Designing a minibinder against a Burkholderia multivorans transcriptional regulator

How can one small protein grip a surface that mixes exposed strand backbone, greasy side chains and charged groups? This site on a transcriptional regulator from Burkholderia multivorans asks for hydrogen bonds in some places and nonpolar cover in others. The 77-residue starting binder meets it with a long loop and its first and third helices. Every structure and binding effect here is computed rather than measured.

Target sequence: MATKRSQKIPPPQRVEGIVFHVALHFDRWVEVIGVPFEHRGRTWAIHRSTLSDPHTPALYSVSDVETGRSLGHIMEPSIDGARTTAIQIIDRATPEQWTEFFRVAKPRARARTASA

Starting binder: SNNFEFGSGPEPEVDLLMIIIIIESLLAMSEEEREEFVEIYKRKVKERGGPYTIQILLHLMASSIEEFLERKKEREQ

This is the structural model for those sequences.
């Protein structure tokens, strides 16, 4: 559904953001701002996909804040859609899949929340 | 299906610079190195299993380049 400018736009919502690093291939990282949420004992954040082109509509991905690793199949046009999809994926992980991921995923960048 | 699966868990994200790095790496390979890269890539594709999107295939290419480069680094030490 195409949204025309300045017509029927929902009211703005206040969200809290977190600045963290998303892991990329080849030992690279990119700093992003995301909308955090807690699920299954981890902090995740919804952020703009690093594949997004400035000339295309924004797509949102979801990453684990501590490891910077992304749920790679999520590219949703809305923040709420990305969150909902992420929760479904996270809930479908078996205990074995969950343990295996966090055993092999080494932190390359740690989320550095201001701890001042 | 209409639901994403967790699979092997979260992965590094795909970006545009990654594509350039993949291209430059492939262009720098000799014929023998290309054959090794293809072997690594086929194995990773098989181990991952489907379904595949373009983002997944690019991720697997990047991972294959990373493994190839690590093997090459180890051989040269």
């Amino acid at each position: 559904m195409a949204t025309k400018r300045s017509q029927k736009i929902p009211p703005p919502q206040r969200v809290e953001g977190i600045v963290f690093h998303v892991a990329l291939h080849f030992d690279r990282w990119v700093e992003v701002i995301g909308v955090p949420f807690e699920h299954r004992g981890r902090t995740w954040a919804i952020h703009r996909s690093t594949l997004s082109d400035p000339h295309t509509p924004a797509l949102y991905s979801v990453s684990d804040v501590e490891t910077g690793r992304s749920l790679g199949h999520i590219m949703e046009p809305s923040i709420d859609g990305a969150r909902t999809t992420a929760i479904q994926i996270i809930d479908r992980a078996t205990p074995e899949q969950w343990t295996e991921f966090f055993r092999v995923a080494k932190p390359r960048a740690r989320a550095r929340t201001a701890s001042a | 299906s209409n639901n994403f699966e967790f699979g092997s868990g979260p992965e590094p994200e795909v970006d545009l610079l990654m594509i350039i790095i993949i291209i430059e790496s492939l262009l720098a390979m000799s014929e023998e190195e290309r054959e090794e890269f293809v072997e690594i890539y086929k194995r990773k594709v098989k181990e991952r299993g489907g379904p595949y999107t373009i983002q997944i295939l690019l991720h697997l290419m990047a991972s294959s380049i990373e493994e190839f480069l690590e093997r090459k680094k180890e051989r040269e030490q």

Each candidate makes swaps in the current lead, initially the starting binder, and is compared with it.

What happens to binding in the P10L/E13Y candidate? It likely falls sharply. In the binder's loop, P10 rests against target W44, R69, S70, L71 and F101, while E13 pairs backbones with target A23 and hydrogen bonds to T50, S61 and S70. The binder shifts, moving L10 to target A23, L24 and H25. Y13 reaches only L24 and T50, perhaps being too bulky for the glutamate's polar niche.

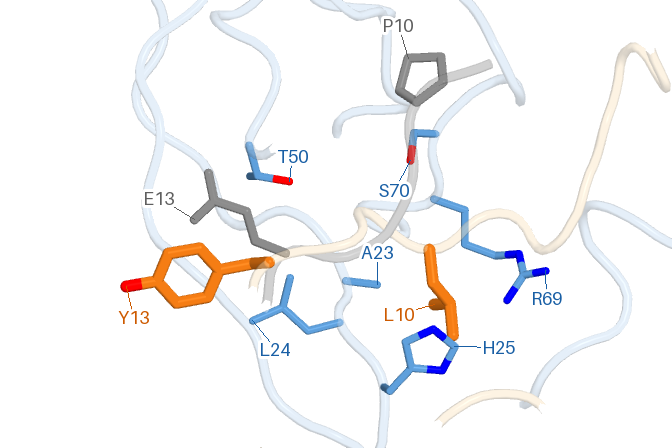
P10L/E13Y near target A23, T50 and S70, with the old binder laid onto the new pose, old side chains gray, new ones orange and target residues blue. Here and below, any dashes link polar atoms that lie close in one sampled model; the description keeps to bonds found in a majority of the models.

What would you expect P12K/E13H to do to binding? Probably weaken it. The binder's loop residue P12 lies against target L24, H25 and R69, whereas K12 only grazes T50 and L51. The pose moves, H13 sits by target L24 and T50 without the A23 pairing, and binder E11 loses its backbone bond to target S70. Proline's rigidity may help keep the loop aligned.

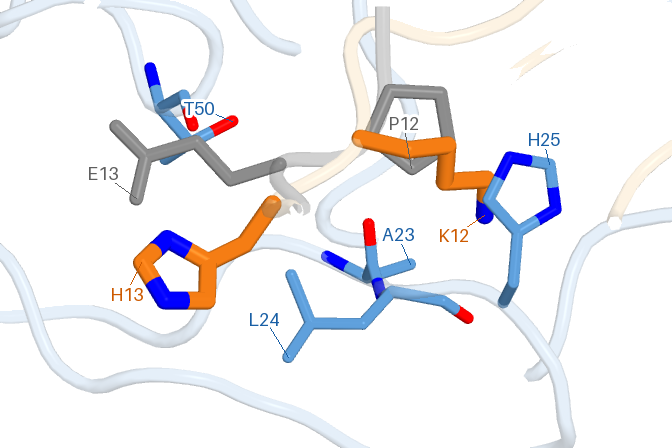
P12K/E13H near target A23, L24, H25 and T50, with the old binder laid onto the new pose.

Briefly: L16F/I56E and binding? The prediction is that it suffers. In the binder's first helix, F16 settles against target L51, which L16 hardly reaches. In the third helix, E56 gives up most of I56's contact with target H73. Lost nonpolar cover on that ring may outweigh the gain.

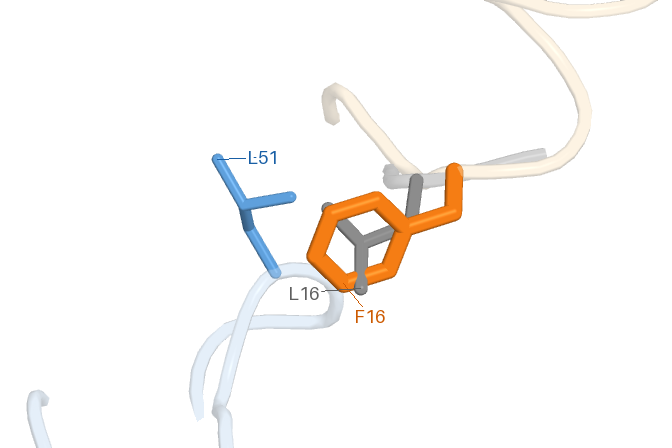
L16F beside target L51.

How does binding change with V14F/I21T? It likely drops steeply. The binder's loop residue V14 touches target L51 and bonds through its backbone to T50, while I21, in the first helix, leans on target F26 and R28. The candidate cannot be placed reliably, so crowding by phenylalanine and lost nonpolar surface at threonine remain guesses.

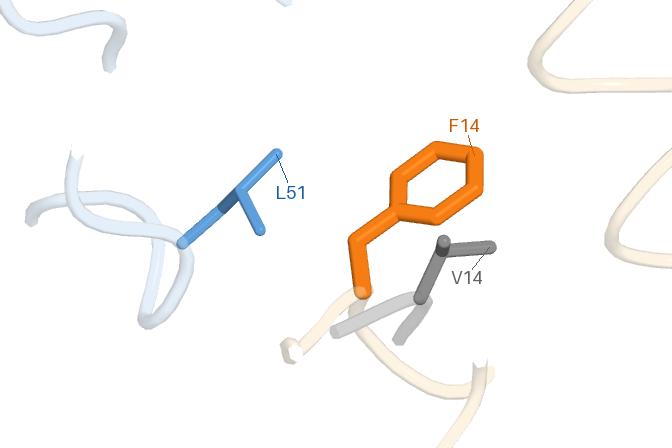
V14F beside target L51.

What should E13N/H59L do to binding strength? Probably reduce it. N13 touches target L24 and T50 but makes none of E13's hydrogen bonds, and the binder shifts. In its third helix, H59 hydrogen bonds to target H25, which L59 scarcely meets. Asparagine may be too short for the glutamate's partners, and leucine's side chain cannot hydrogen bond.

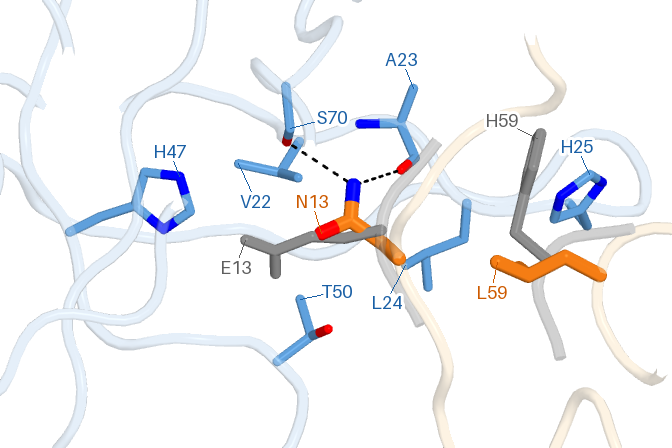
E13N/H59L near target A23, H25, T50 and S70.

I21G/A62V and binding? It is predicted to be badly impaired. Binder I21 covers target F26 and R28, and A62, in the third helix, fits against target H25 and F26. No dependable pose emerges. Glycine removes a side chain and tends to loosen helices, while valine may crowd a space suited to alanine.

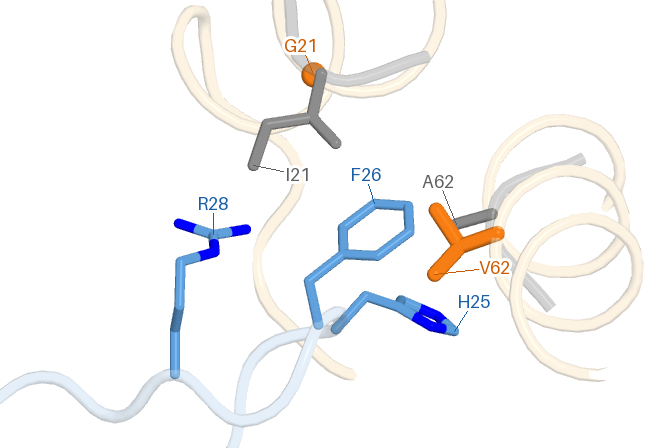
I21G/A62V near target H25, F26 and R28, with the variant laid onto the earlier design's pose.

What happens to binding with E13H/M18T? It likely goes up. H13 keeps the glutamate's contacts with target V22, T50 and S70 and its backbone pairing with A23. It trades the other hydrogen bonds for one to target S63 and a backbone pairing with H25. In the binder's first helix, T18 touches target H25 and F26 as M18 does, and adds a hydrogen bond to R28. Histidine fares differently here than alongside P12K, so its setting seems to matter. Both swaps enter the current lead.

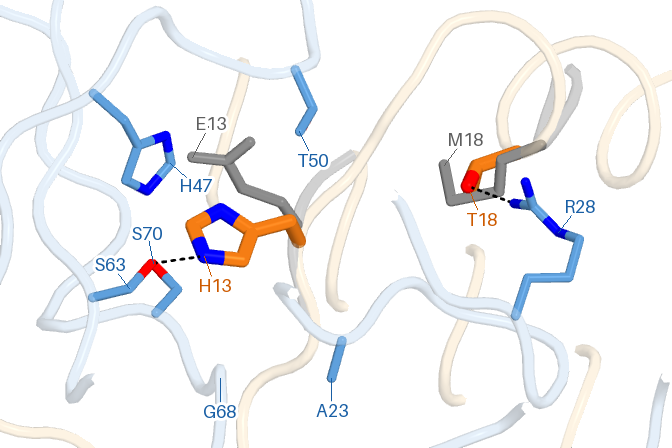
E13H/M18T near target A23, R28, T50, S63 and S70.

What effect would you expect from P10L/L16Y? Probably much weaker binding. Binder P10 now touches only target R69, whereas L10 bonds to R69 through its backbone and reaches F101. Y16 replaces a glancing contact with target T50 by resting on L51 and bonding to its backbone. Binder T18 loses target H25, but these contacts hardly explain so large a fall.

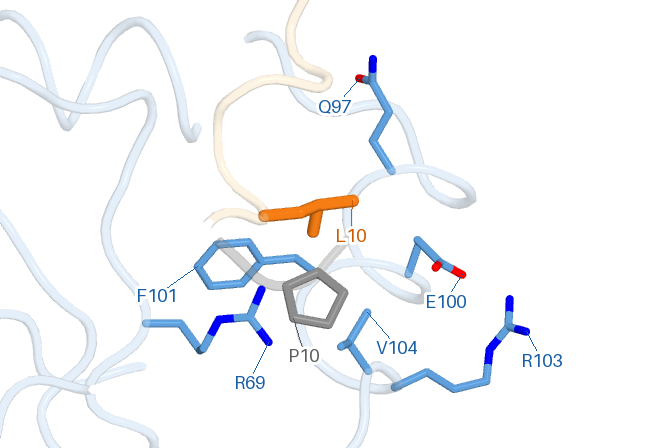
P10L near target R69, Q97 and F101.

Briefly: P10V/E66R and binding? The model has it greatly impaired. V10 keeps target R69, adding a backbone bond to it and contact with F101. In the binder's third helix, E66 lies against target H25 and F26, hydrogen bonding to H25 and the F26 backbone. R66 exchanges all this for a salt bridge to target D27. Losing glutamate's hydrogen bond acceptors is the likelier cost.

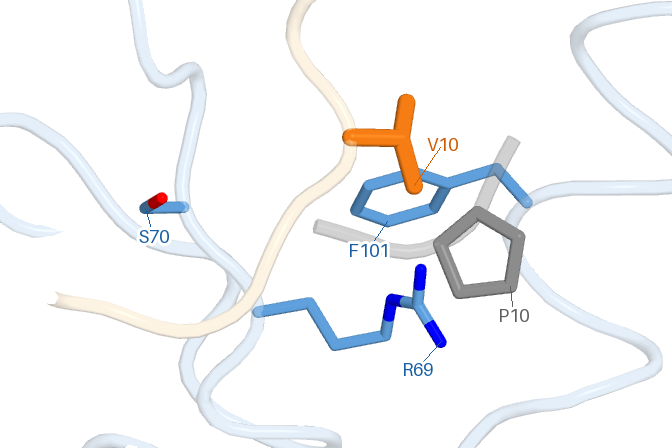
P10V near target R69, S70 and F101, with the old binder laid onto the new pose.

What becomes of binding in the E11Q/E66A candidate? It likely declines sharply. Binder E11 pairs backbones with target S70 and hydrogen bonds to H73. Q11 instead enters the niche by target V22, A23 and T50, and binder H13 loses V22, suggesting that the loop has slipped along the target. A66, short and nonpolar, only brushes target H25 and F26.

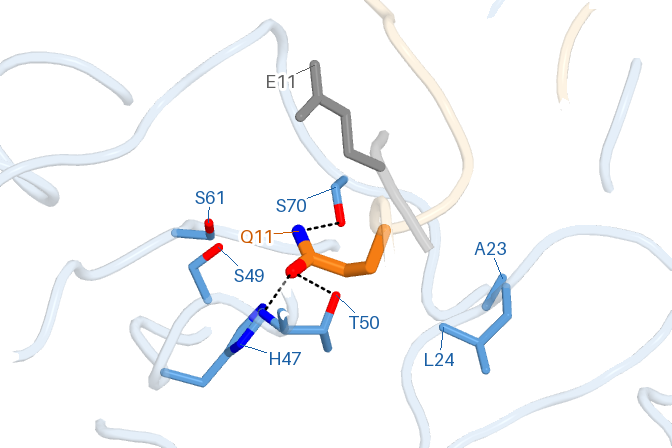
E11Q near target A23, H47, T50 and S70, with the old binder laid onto the new pose.

What would P12N/H59L do to binding? Probably weaken it greatly. N12 leaves the proline's place on target L24 and H25 to touch G72 and bond to the L71 backbone. L59 loses the histidine's bond to target H25 and its contact with H73. Binder E11 also loses its bond to H73, and I56 its contact there, so the grip on both target histidines appears to loosen.

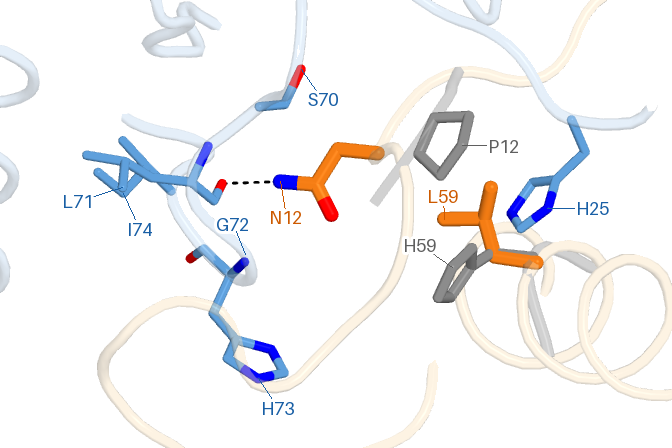
P12N/H59L near target H25, L71, G72 and H73, with the old binder laid onto the new pose.

In short, P10L/Q55E and binding? It is predicted to improve. Where P10 touches only target R69, L10 nestles among D64, R69, L71, F101 and F102, with a backbone bond to R69. In the binder's third helix, E55 keeps Q55's contact with target M75, adds L51 and hydrogen bonds to H73. Leucine suits a largely greasy pocket, and a carboxylate can accept a bond from histidine. Since P10L also appears in two poor candidates, its value seems to depend on its companions. Both swaps join the current lead.

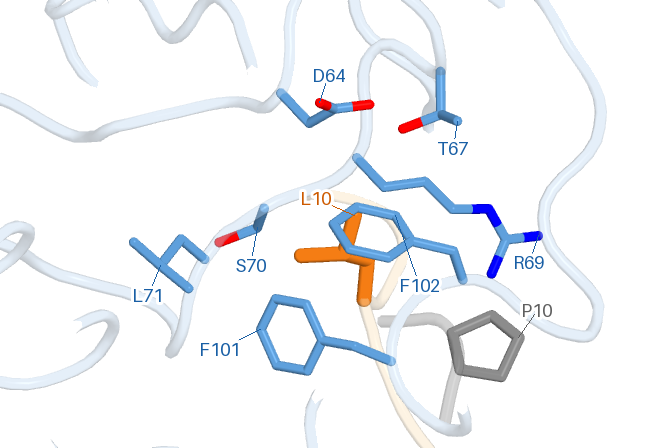
P10L near target D64, R69, L71, F101 and F102.

What happens to binding with L10A/L17Y? It likely goes down. A10 retains only target F101 from the leucine's pocket, presumably being too small to fill it. In the binder's first helix, L17 rests on target R28, which Y17 hardly touches. Either loss could contribute.

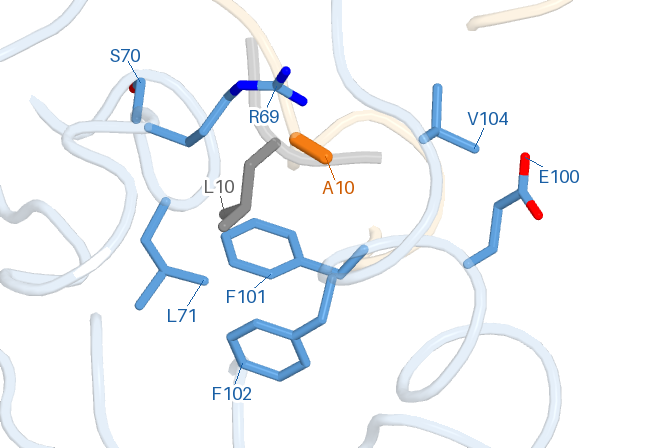
L10A near target R69, L71, F101 and F102.

What would you expect of F6Y/S63G? Probably little change in binding. The binder's loop residue F6 lies on target I89, A93, Q97 and F101, while Y6 finds no lasting contact. Binder position 63, in the third helix, only skims target H25 as either serine or glycine. The even result suggests that the phenylalanine's contacts matter less than they appear to. The current lead stays.

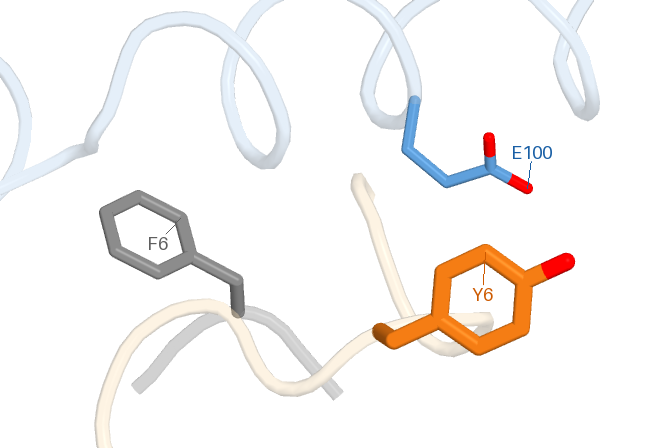
F6Y near target E100, with the old binder laid onto the new pose.

Briefly: F6Y/L10W and binding? The prediction is weaker binding. Y6 keeps only target Q97, and W10 leaves the leucine's pocket, just grazing target R69. Because F6Y is tolerated alongside S63G, the tryptophan is the likelier cause, probably through its bulk.

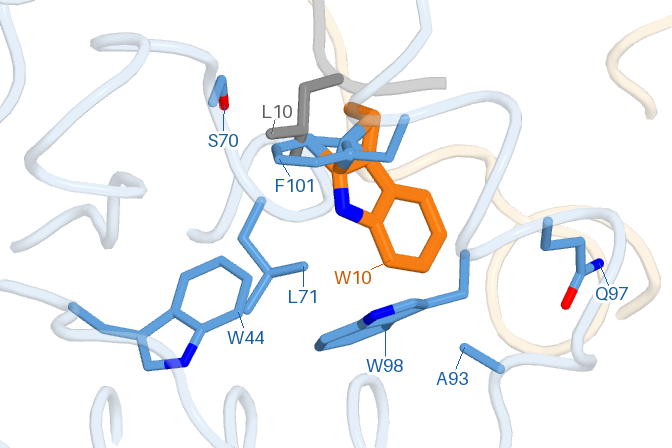
L10W near target W44, L71, W98 and F101.

How does binding respond to F6T/E66P? It likely falls a long way. T6 leaves the phenylalanine's patch and barely reaches target H73, while P66 loses the glutamate's hold on target H25 and F26. The binder shifts, its F4 meeting target L71, I89 and I90 and its L10 losing D64 and R69. Proline cannot replace the carboxylate's bonds and may also distort the helix.

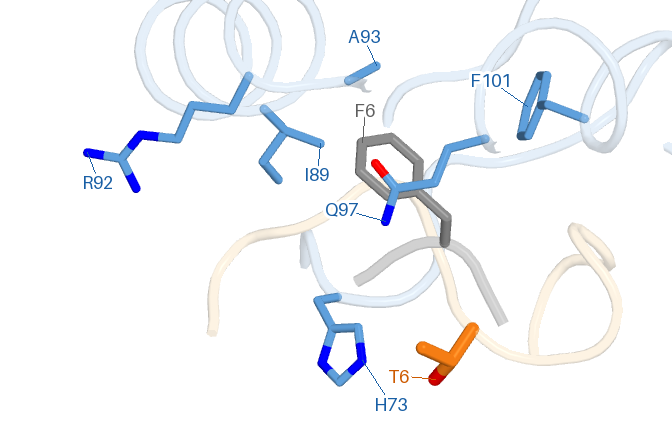
F6T near target H73, I89, A93, Q97 and F101.

The best design overall carries P10L/E13H/M18T/Q55E. It is predicted to bind far better than the starting binder, with a confidently modelled interface.

Final binder: SNNFEFGSGLEPHVDLLTIIIIIESLLAMSEEEREEFVEIYKRKVKERGGPYTIEILLHLMASSIEEFLERKKEREQ

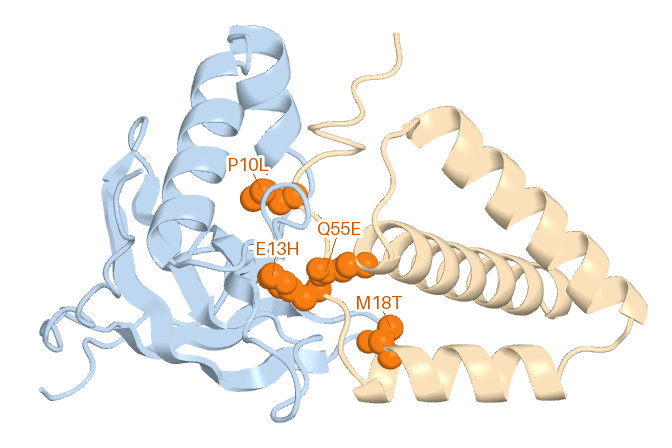
The whole final complex, with the target pale blue, the binder pale orange and side chains that differ from the start as orange spheres.

What does this target want? The predictions favor an extended binder loop whose backbone pairs with target S70, A23 and H25. Along it, they favor a medium nonpolar side chain, leucine, at binder position 10 for the pocket by target L71, F101 and F102, then glutamate at 11, a rigid proline at 12 and histidine at 13, bonded to target S63. Binder V14 touches target L51, and D15 forms a salt bridge with target R28.

On the binder's helices, the predictions favor nonpolar L17, I21 and I65 and a small A62 around target F26 and R28, with I56 against target H73. Hydrogen bonding side chains complete the grip: binder T18 to target R28, E55 to H73, H59 to H25, and E66 to H25 and the F26 backbone. Binder positions 6 and 63 appear more forgiving.

The predictions argue against replacing binder P12, I21, H59 or E66, against alanine or tryptophan at 10, and against aromatic rings at 14 or 16. Because every candidate changes two residues, these preferences are inferences from pairs, and no single swap's effect is established.